# Substitutions in a minibinder against a DjlA N-terminal domain-containing protein

The target was a co-chaperone DjlA N-terminal domain-containing protein from Cyanobacteriota.

Target sequence: MPKGRKTANPDEVYGDDTSDANEIVLELEEAFLVILLLANDADGEVAPEERQALAVTLERMNLFKYLSTEEIEEMFDRTSNIFEQYSVDTIFDAAKKALAMELRETAFAAATYLVFADGIVTEEEGNFLGQLWGDLEISDETAQKIIEVMEIMHRA

Starting binder: MKKKNKRGSRFYILLFDILIFRELKEVLQKLGGDIDDEEVEEIIRIIVAKVMKKNGFSDKEIKENSEEYFEQFVAVFNVSDLKDWFKGRR

Folding the sequences together gives this model.
């Protein structure tokens, strides 16, 4: 019996809430933003370099750079409200569903860029990247290439 | 509480970075000329206050906090680099 969180009966209810009105459908830009915000939060503090990297990323990606100021505000408001209402796991699953495989690779690359922004990858950030690459189902070969490029970039 | 903690202060910092960066870009593109760094900084201060107001900060909160946001912003986004980025120069 699937778990329902319907309002019909206070007696429920077990299982996962697949029929819950909470199934979120994210727009593509919201899905990317979710992943970038999770990367930014991986070590609990926002370093100056991470703030710069996020702003540059959002200004330069085709997905974001043509959005108006009002569209950016609305995207952040929706995303903020979603984080207030749902678990991180539910939000991440919605983001994954909104991203075709090649865009999942793009999201991982952008998240990796943010994590490397100050040239130091903490243990928490490394764990986040490892978890992200597995959960997005990115091949080990592709994920390792992405990380290697970032390591090469930061040799200087 | 005037601003709802439900959004989290971290969310506002990141949103503000983007909004200030983009509005500054639009202003500098329209001015198009040799604007000195002090003028750019004053424009940034005006934009910071505008963005704070639009996002529900009171006039008192803006007066008390906008300079700190400005200082954090220019420490992250150097004015000379912003001018080059806007013009596409390297």
């Amino acid at each position: 019996m699937p778990k329902g969180r319907k309002t019909a009966n206070p007696d429920e209810v077990y299982g996962d809430d697949t029929s819950d009105a909470n199934e979120i459908v994210l727009e593509l830009e919201e899905a990317f933003l979710v992943i970038l915000l999770l990367a930014n939060d991986a070590d609990g503090e926002v370093a100056p370099e991470e703030r710069q990297a996020l702003a540059v990323t959002l200004e330069r990606m085709n997905l974001f750079k043509y959005l108006s100021t009002e569209e950016i505000e609305e995207m952040f408001d929706r995303t903020s409200n979603i984080f207030e209402q749902y678990s991180v796991d539910t939000i991440f699953d919605a983001a994954k569903k909104a991203l075709a495989m090649e865009l999942r690779e793009t999201a991982f690359a952008a998240a990796t860029y943010l994590v490397f922004a100050d040239g130091i990858v903490t243990e928490e950030e490394g764990n986040f990247l490892g978890q992200l690459w597995g959960d997005l189902e990115i091949s080990d070969e592709t994920a390792q290439k992405i990380i290697e490029v970032m390591e090469i970039m930061h040799r200087a | 509480m005037k601003k709802k903690n439900k959004r989290g202060s971290r969310f506002y910092i990141l949103l503000f970075d983007i909004l200030i960066f983009r509005e500054l870009k639009e202003v500098l593109q329209k001015l198009g000329g040799d604007i000195d760094d002090e003028e750019v900084e004053e424009i940034i201060r005006i934009i910071v206050a505008k963005v704070m107001k639009k996002n529900g900060f009171s006039d008192k909160e803006i007066k008390e906090n906008s300079e700190e946001y400005f200082e954090q912003f220019v420490a992250v986004f150097n004015v000379s680099d912003l001018k080059d980025w806007f013009k596409g120069r390297r």

All structures and binding outcomes described here were computed, and none was measured experimentally.

## Contacts around target D41, E73 and Q52

The first design combined R10→E + K54→M. Binder R10 in helix 1 had formed a salt bridge with target D41, and binder K54 in helix 2 one with target E73. Predicted binding was essentially unchanged, and the starting binder remained the parent sequence. E10 rested on target V46 and M54 only grazed the target, so both bridges appeared dispensable here.

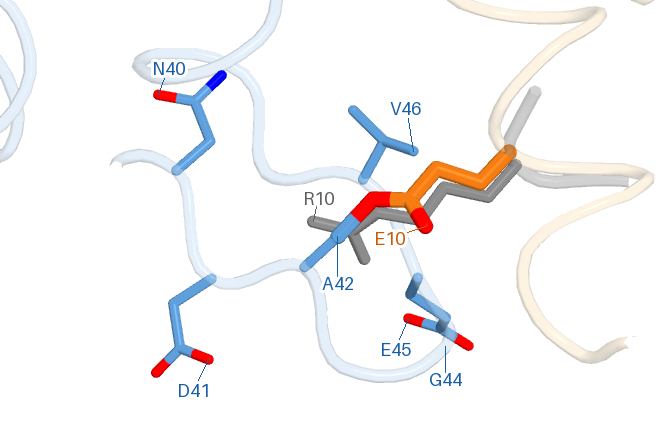
R10→E near target D41, G44, E45 and V46, with the old side chain gray, the new one orange and target residues blue. Here and below, any dashes link polar atoms that lie close in one sampled model; some don't hold up in repeat predictions, and the text doesn't count them.

F77→H + W85→K replaced aromatics in helices 3 and 4 that had lain against target Q52 and A55, and target R60, respectively. The pair was predicted to impair binding. H77 kept only Q52, and K85 made no lasting contact. Reduced nonpolar coverage may have been responsible.

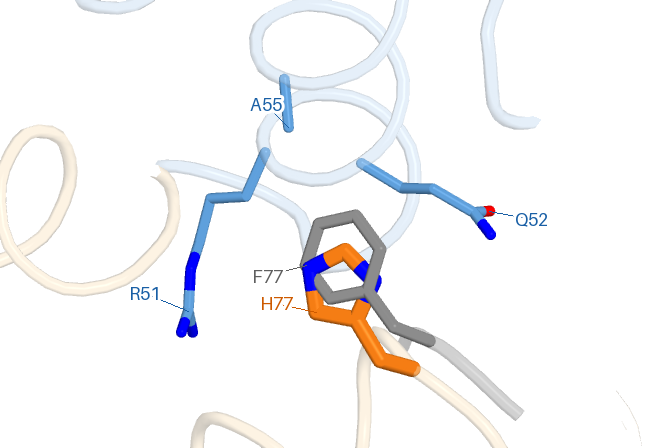
F77→H beside target R51, Q52 and A55.

In R7→E + V76→I, the loop residue R7 had lacked a stable contact, whereas V76 in helix 3 had touched target P48, R51 and Q52. This design was a better predicted binder and became the parent sequence. E7 stayed free, and I76 kept valine's partners, including a backbone hydrogen bond to Q52. Binder N55 gained a hydrogen bond to target E73, but the contacts offered no clear explanation.

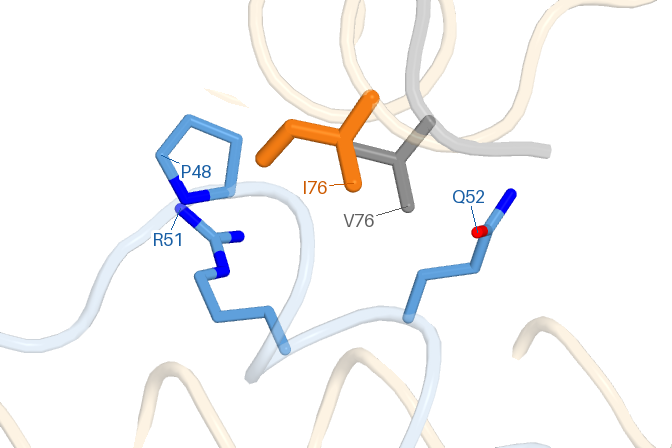
V76→I against target P48, R51 and Q52.

## The face of helix 1 and the edge of helix 4

L19→Y + W85→Q removed a leucine lying on target I72 and E73 and a tryptophan now on target V56. It was predicted to diminish binding. Y19 touched target T69 instead, Q85 scarcely reached target R60, and binder R10 and K25 lost their salt bridges. The bulkier tyrosine may have unsettled helix 1.

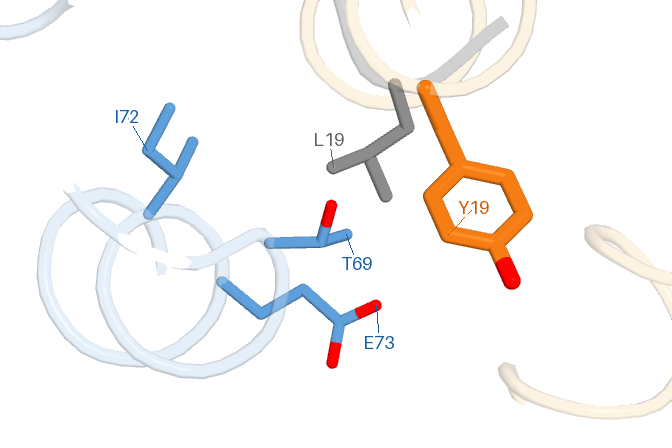
L19→Y near target T69, I72 and E73.

The next design carried F11→I + W85→E. Binder F11 had contacted target L37, T79, S80 and F83, and W85 target V56. Predicted binding stayed level, and the parent sequence was retained. I11 exchanged T79 for target F76, while E85 formed a salt bridge with target R60 that may have offset the missing ring.

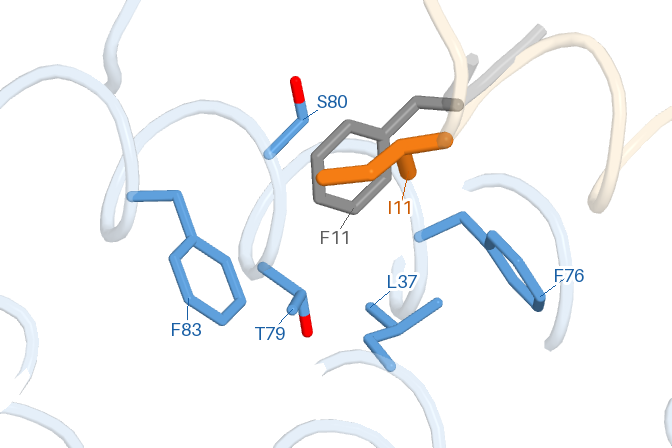
F11→I among target L37, F76, T79, S80 and F83.

D17→K + F77→I altered the binder's salt bridge to target R51 and its ring on target Q52 and A55. The result was a far poorer predicted binder, for which no reliable complex emerged. Lysine facing arginine would replace attraction with repulsion, although I77 could also have contributed.

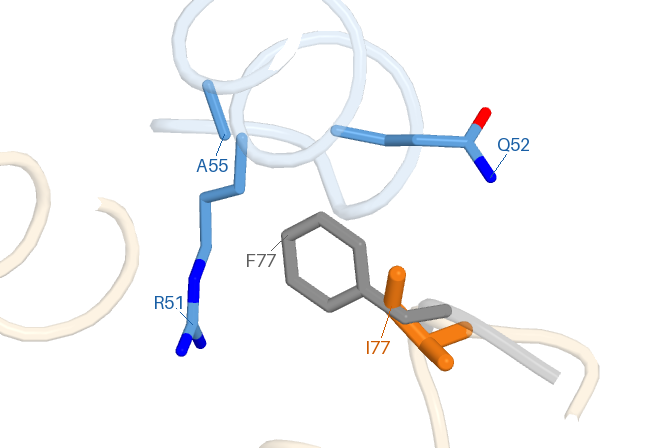
F77→I laid onto the parent pose, beside target R51, Q52 and A55.

Before R10→M + L15→V, the arginine had engaged target D41 and V46, and the leucine target I72, E73 and F76. The substitutions were predicted to impair binding. M10 lay along target G44, E45 and V46, while V15 reached only F76. Since R10's bridge had been lost harmlessly before, the shorter valine was a plausible cause.

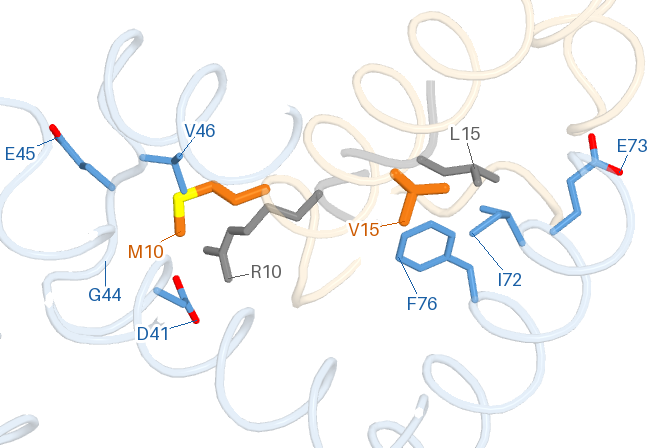
R10→M + L15→V with target D41, V46, I72, E73 and F76.

L15→K + L19→F replaced both binder leucines that had rested on target I72 and E73. This design was a poorer predicted binder. K15 touched target F76 and paired with target D77, and F19 kept E73, but neither reached I72. The new salt bridge apparently could not compensate for lost aliphatic packing.

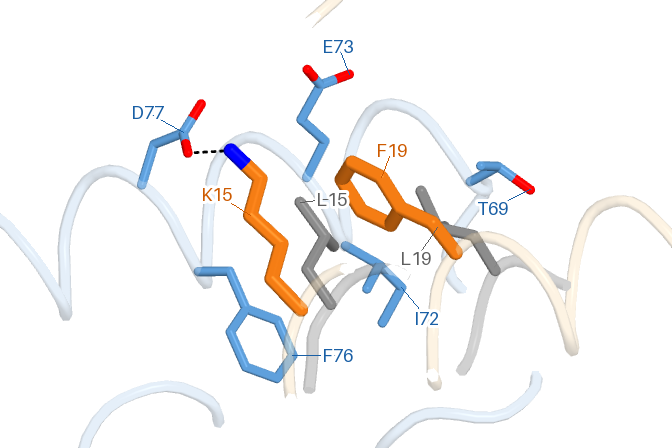
L15→K + L19→F near target I72, E73, F76 and D77.

I13→N + D17→I changed the helix 1 residues that had, respectively, packed against target R51 and formed a salt bridge with it. The pair was predicted to diminish binding sharply, leaving no dependable binding mode. The shared loss of D17 with the lysine design suggested that R51 needed an acidic partner, though neither design isolated this.

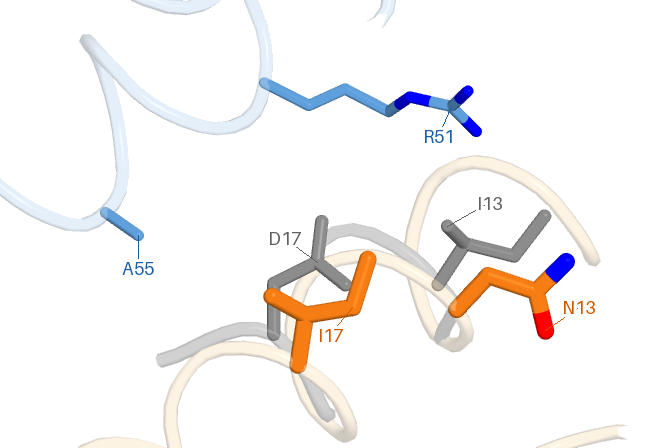
I13→N + D17→I beside target R51 and A55.

In I18→R + W85→Y, the isoleucine had sat among target A55, L58, E59 and F76, and the tryptophan on target V56. This was a much poorer predicted binder, with no trustworthy placement on the target. A long, charged arginine probably suited that largely nonpolar site badly, but the tyrosine's share was unknown.

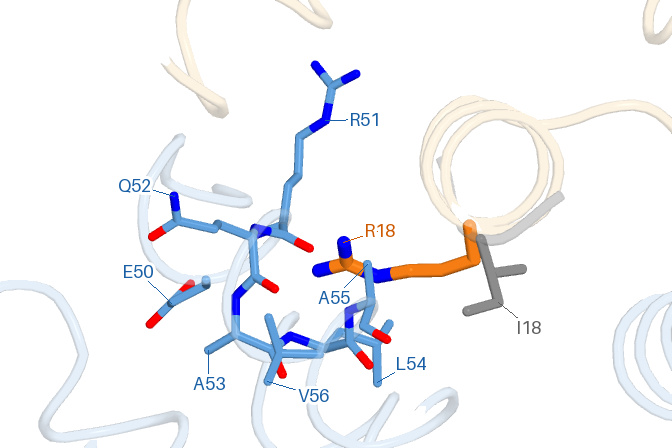
I18→R laid onto the parent pose, near target R51, L54, A55 and V56.

R10→A + R22→I removed the arginine paired with target D41 and another that had bridged to target E59, touched I72 and hydrogen-bonded to the target backbone at K65 and L67. The design was predicted to impair binding. Both replacements merely brushed the target. Isoleucine cannot donate side-chain hydrogen bonds, so losing R22's network was a likely contributor.

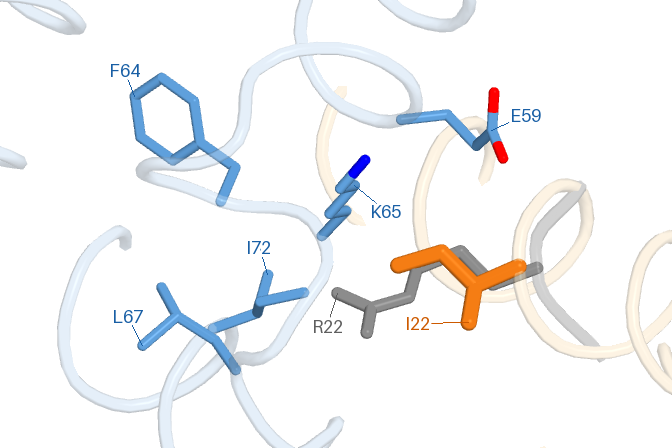
R22→I near target E59, K65, L67 and I72.

## Contacts around target L37, N40 and E73

F11→I returned in F11→I + N55→K. Binder F11 had lain on target L37, T79, S80 and F83, and N55 in helix 2 had hydrogen-bonded to target E73. The combination was predicted to boost binding and became the parent sequence. The binder shifted, placing I11 on target L37, D41 and F83, while K55 lay on target F76 and formed salt bridges with E73 and D77. Lysine's charge and reach suited this acidic patch, although the gain belonged to the pair.

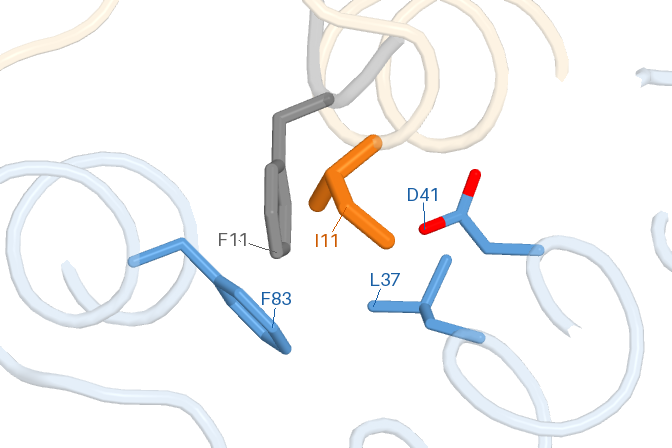
F11→I near target L37, D41 and F83, with the old binder laid onto the new pose.

K4→F + L14→Q changed a loop lysine without persistent contacts and a helix 1 leucine surrounded by target L37, N40, V46, R51 and L54. It was predicted to improve binding and was carried forward. F4 stayed off the target, while Q14 retained L37, V46 and L54 and hydrogen-bonded to N40. Glutamine probably suited this mixed pocket by satisfying a polar group, though an indirect effect of F4 remained possible.

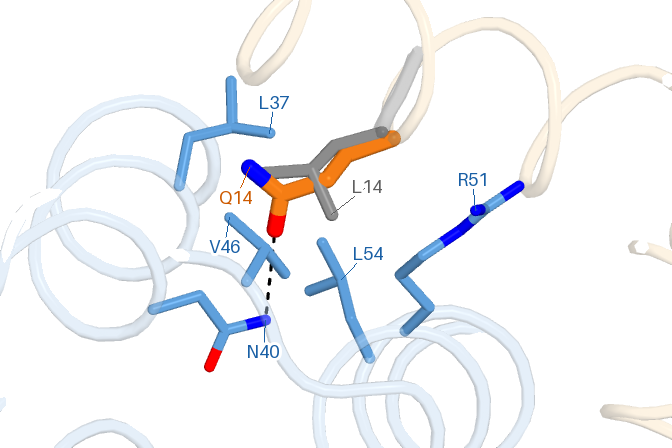
L14→Q among target L37, N40, V46, R51 and L54.

With I13→T + K54→N, the binder gave up an isoleucine on target R51 and a lysine paired with target E73. Predicted binding hardly moved, and neither substitution was kept. T13 only skimmed R51 and N54 had no regular partner; binder K55 may have been enough for E73.

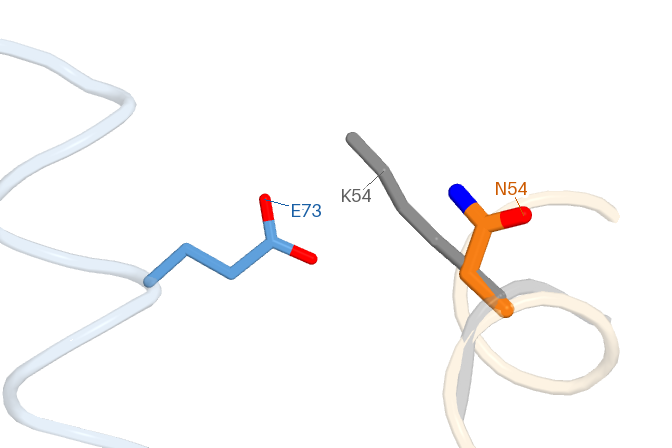
K54→N near target E73.

## The rim and the D41 site

E26→D + K87→Q involved a helix 1 glutamate hydrogen-bonded to target T69 and a helix 4 lysine with no steady partner. The design was a comparable predicted binder and was not adopted. D26 preserved the hydrogen bond, suggesting that either acid could serve, and Q87 stayed free.

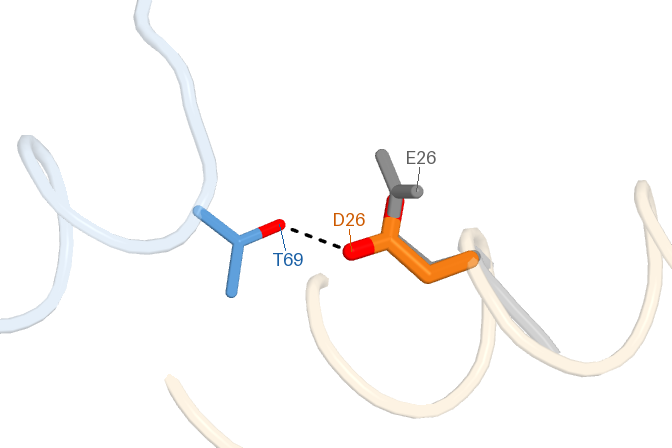
E26→D beside target T69.

In F21→Y + K50→R, the helix 1 ring had covered target A55, V56 and E59, while the helix 2 lysine had no lasting contact. No change in binding was predicted, so the parent sequence stood. Y21 covered the same residues, apparently accommodating its hydroxyl, and R50 remained unengaged.

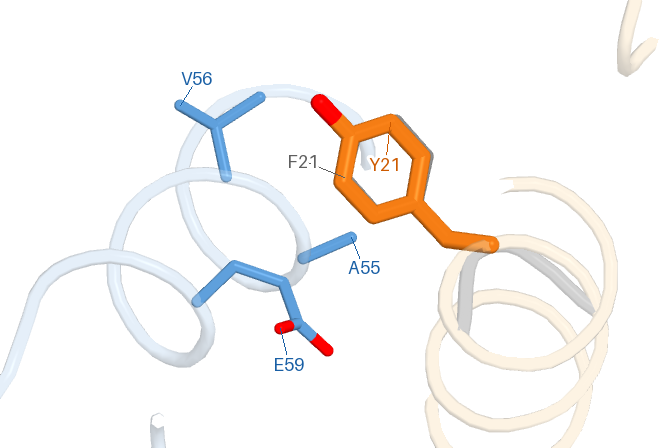
F21→Y over target A55, V56 and E59.

K50→R + K87→Q combined substitutions of binder lysines that had both lacked stable target contacts. Predicted binding was again similar, and the parent sequence was kept. Neither replacement engaged the target, consistent with positions outside the interface.

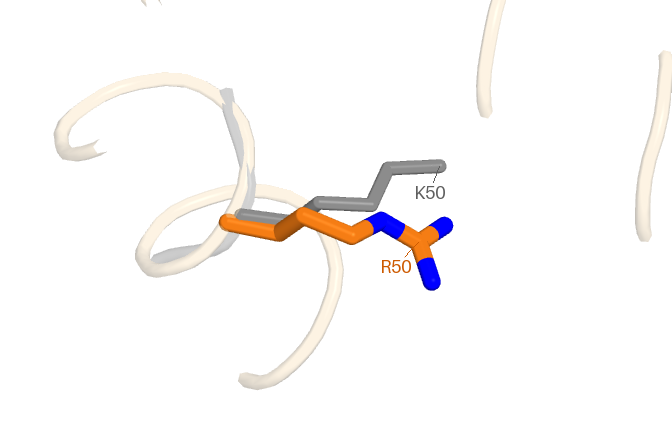
K50→R, with no target residue close enough to be drawn.

R10→Y + Q14→N replaced the arginine bonded to target D41 and the G44 backbone, and the glutamine bonded to target N40. The pair was predicted to impair binding severely. The binder moved: Y10 touched D41 and target V46 without those bonds, and N14 contacted only target L54. Asparagine was probably too short for N40, and the tyrosine may have added to the displacement.

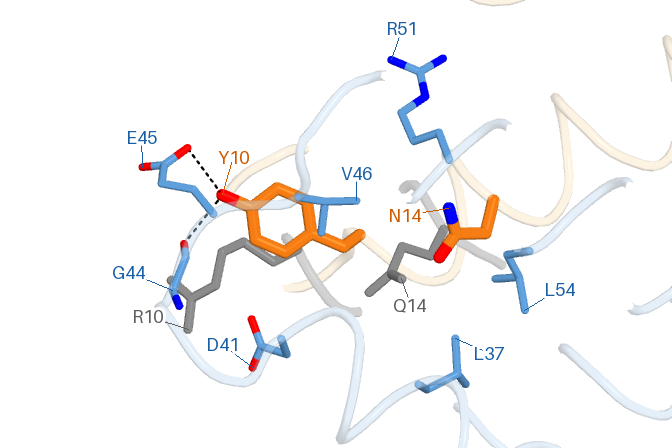
R10→Y + Q14→N near target L37, D41, G44, V46 and L54.

## The complete interface

The best design carried K4→F + R7→E + F11→I + L14→Q + N55→K + V76→I. It was a far better predicted binder than the starting sequence, with a confidently modelled interface.

Final binder: MKKFNKEGSRIYIQLFDILIFRELKEVLQKLGGDIDDEEVEEIIRIIVAKVMKKKGFSDKEIKENSEEYFEQFVAIFNVSDLKDWFKGRR

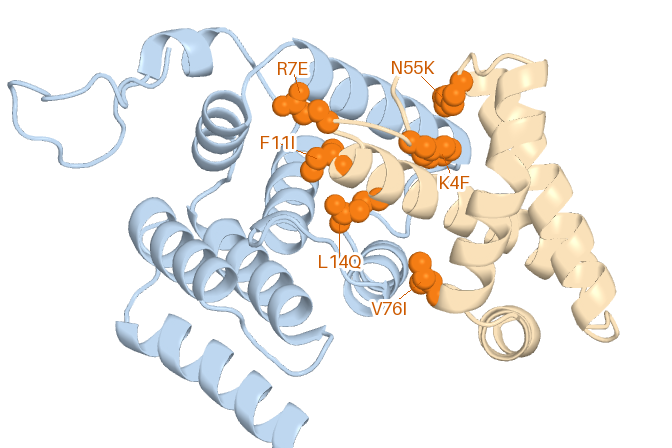
The final complex, with the target pale blue, the binder pale orange and side chains differing from the start shown as orange spheres.

Because substitutions came in pairs, individual preferences remained inferences. The predictions favored a helix 1 with aliphatic residues at binder positions 11, 15, 18 and 19, covering target L37, L58 and F76, and a ring at 21. Around these they favored Q14 for target N40, an acid at 17 for target R51, R22 for target E59 and the nearby loop backbone, and K55 for target E73 and D77. In helix 3, they favored I76 and F77 against target Q52.

Binder positions 13, 26, 50, 54 and 87 tolerated the changes tried, and positions 10 and 85 tolerated glutamate, though their other replacements appeared only in poorer predicted binders. The predictions disfavored designs that removed D17 or R22, shortened residue 14 or 15, put positive charge at 15 or 18, placed an aromatic at 19, or replaced F77.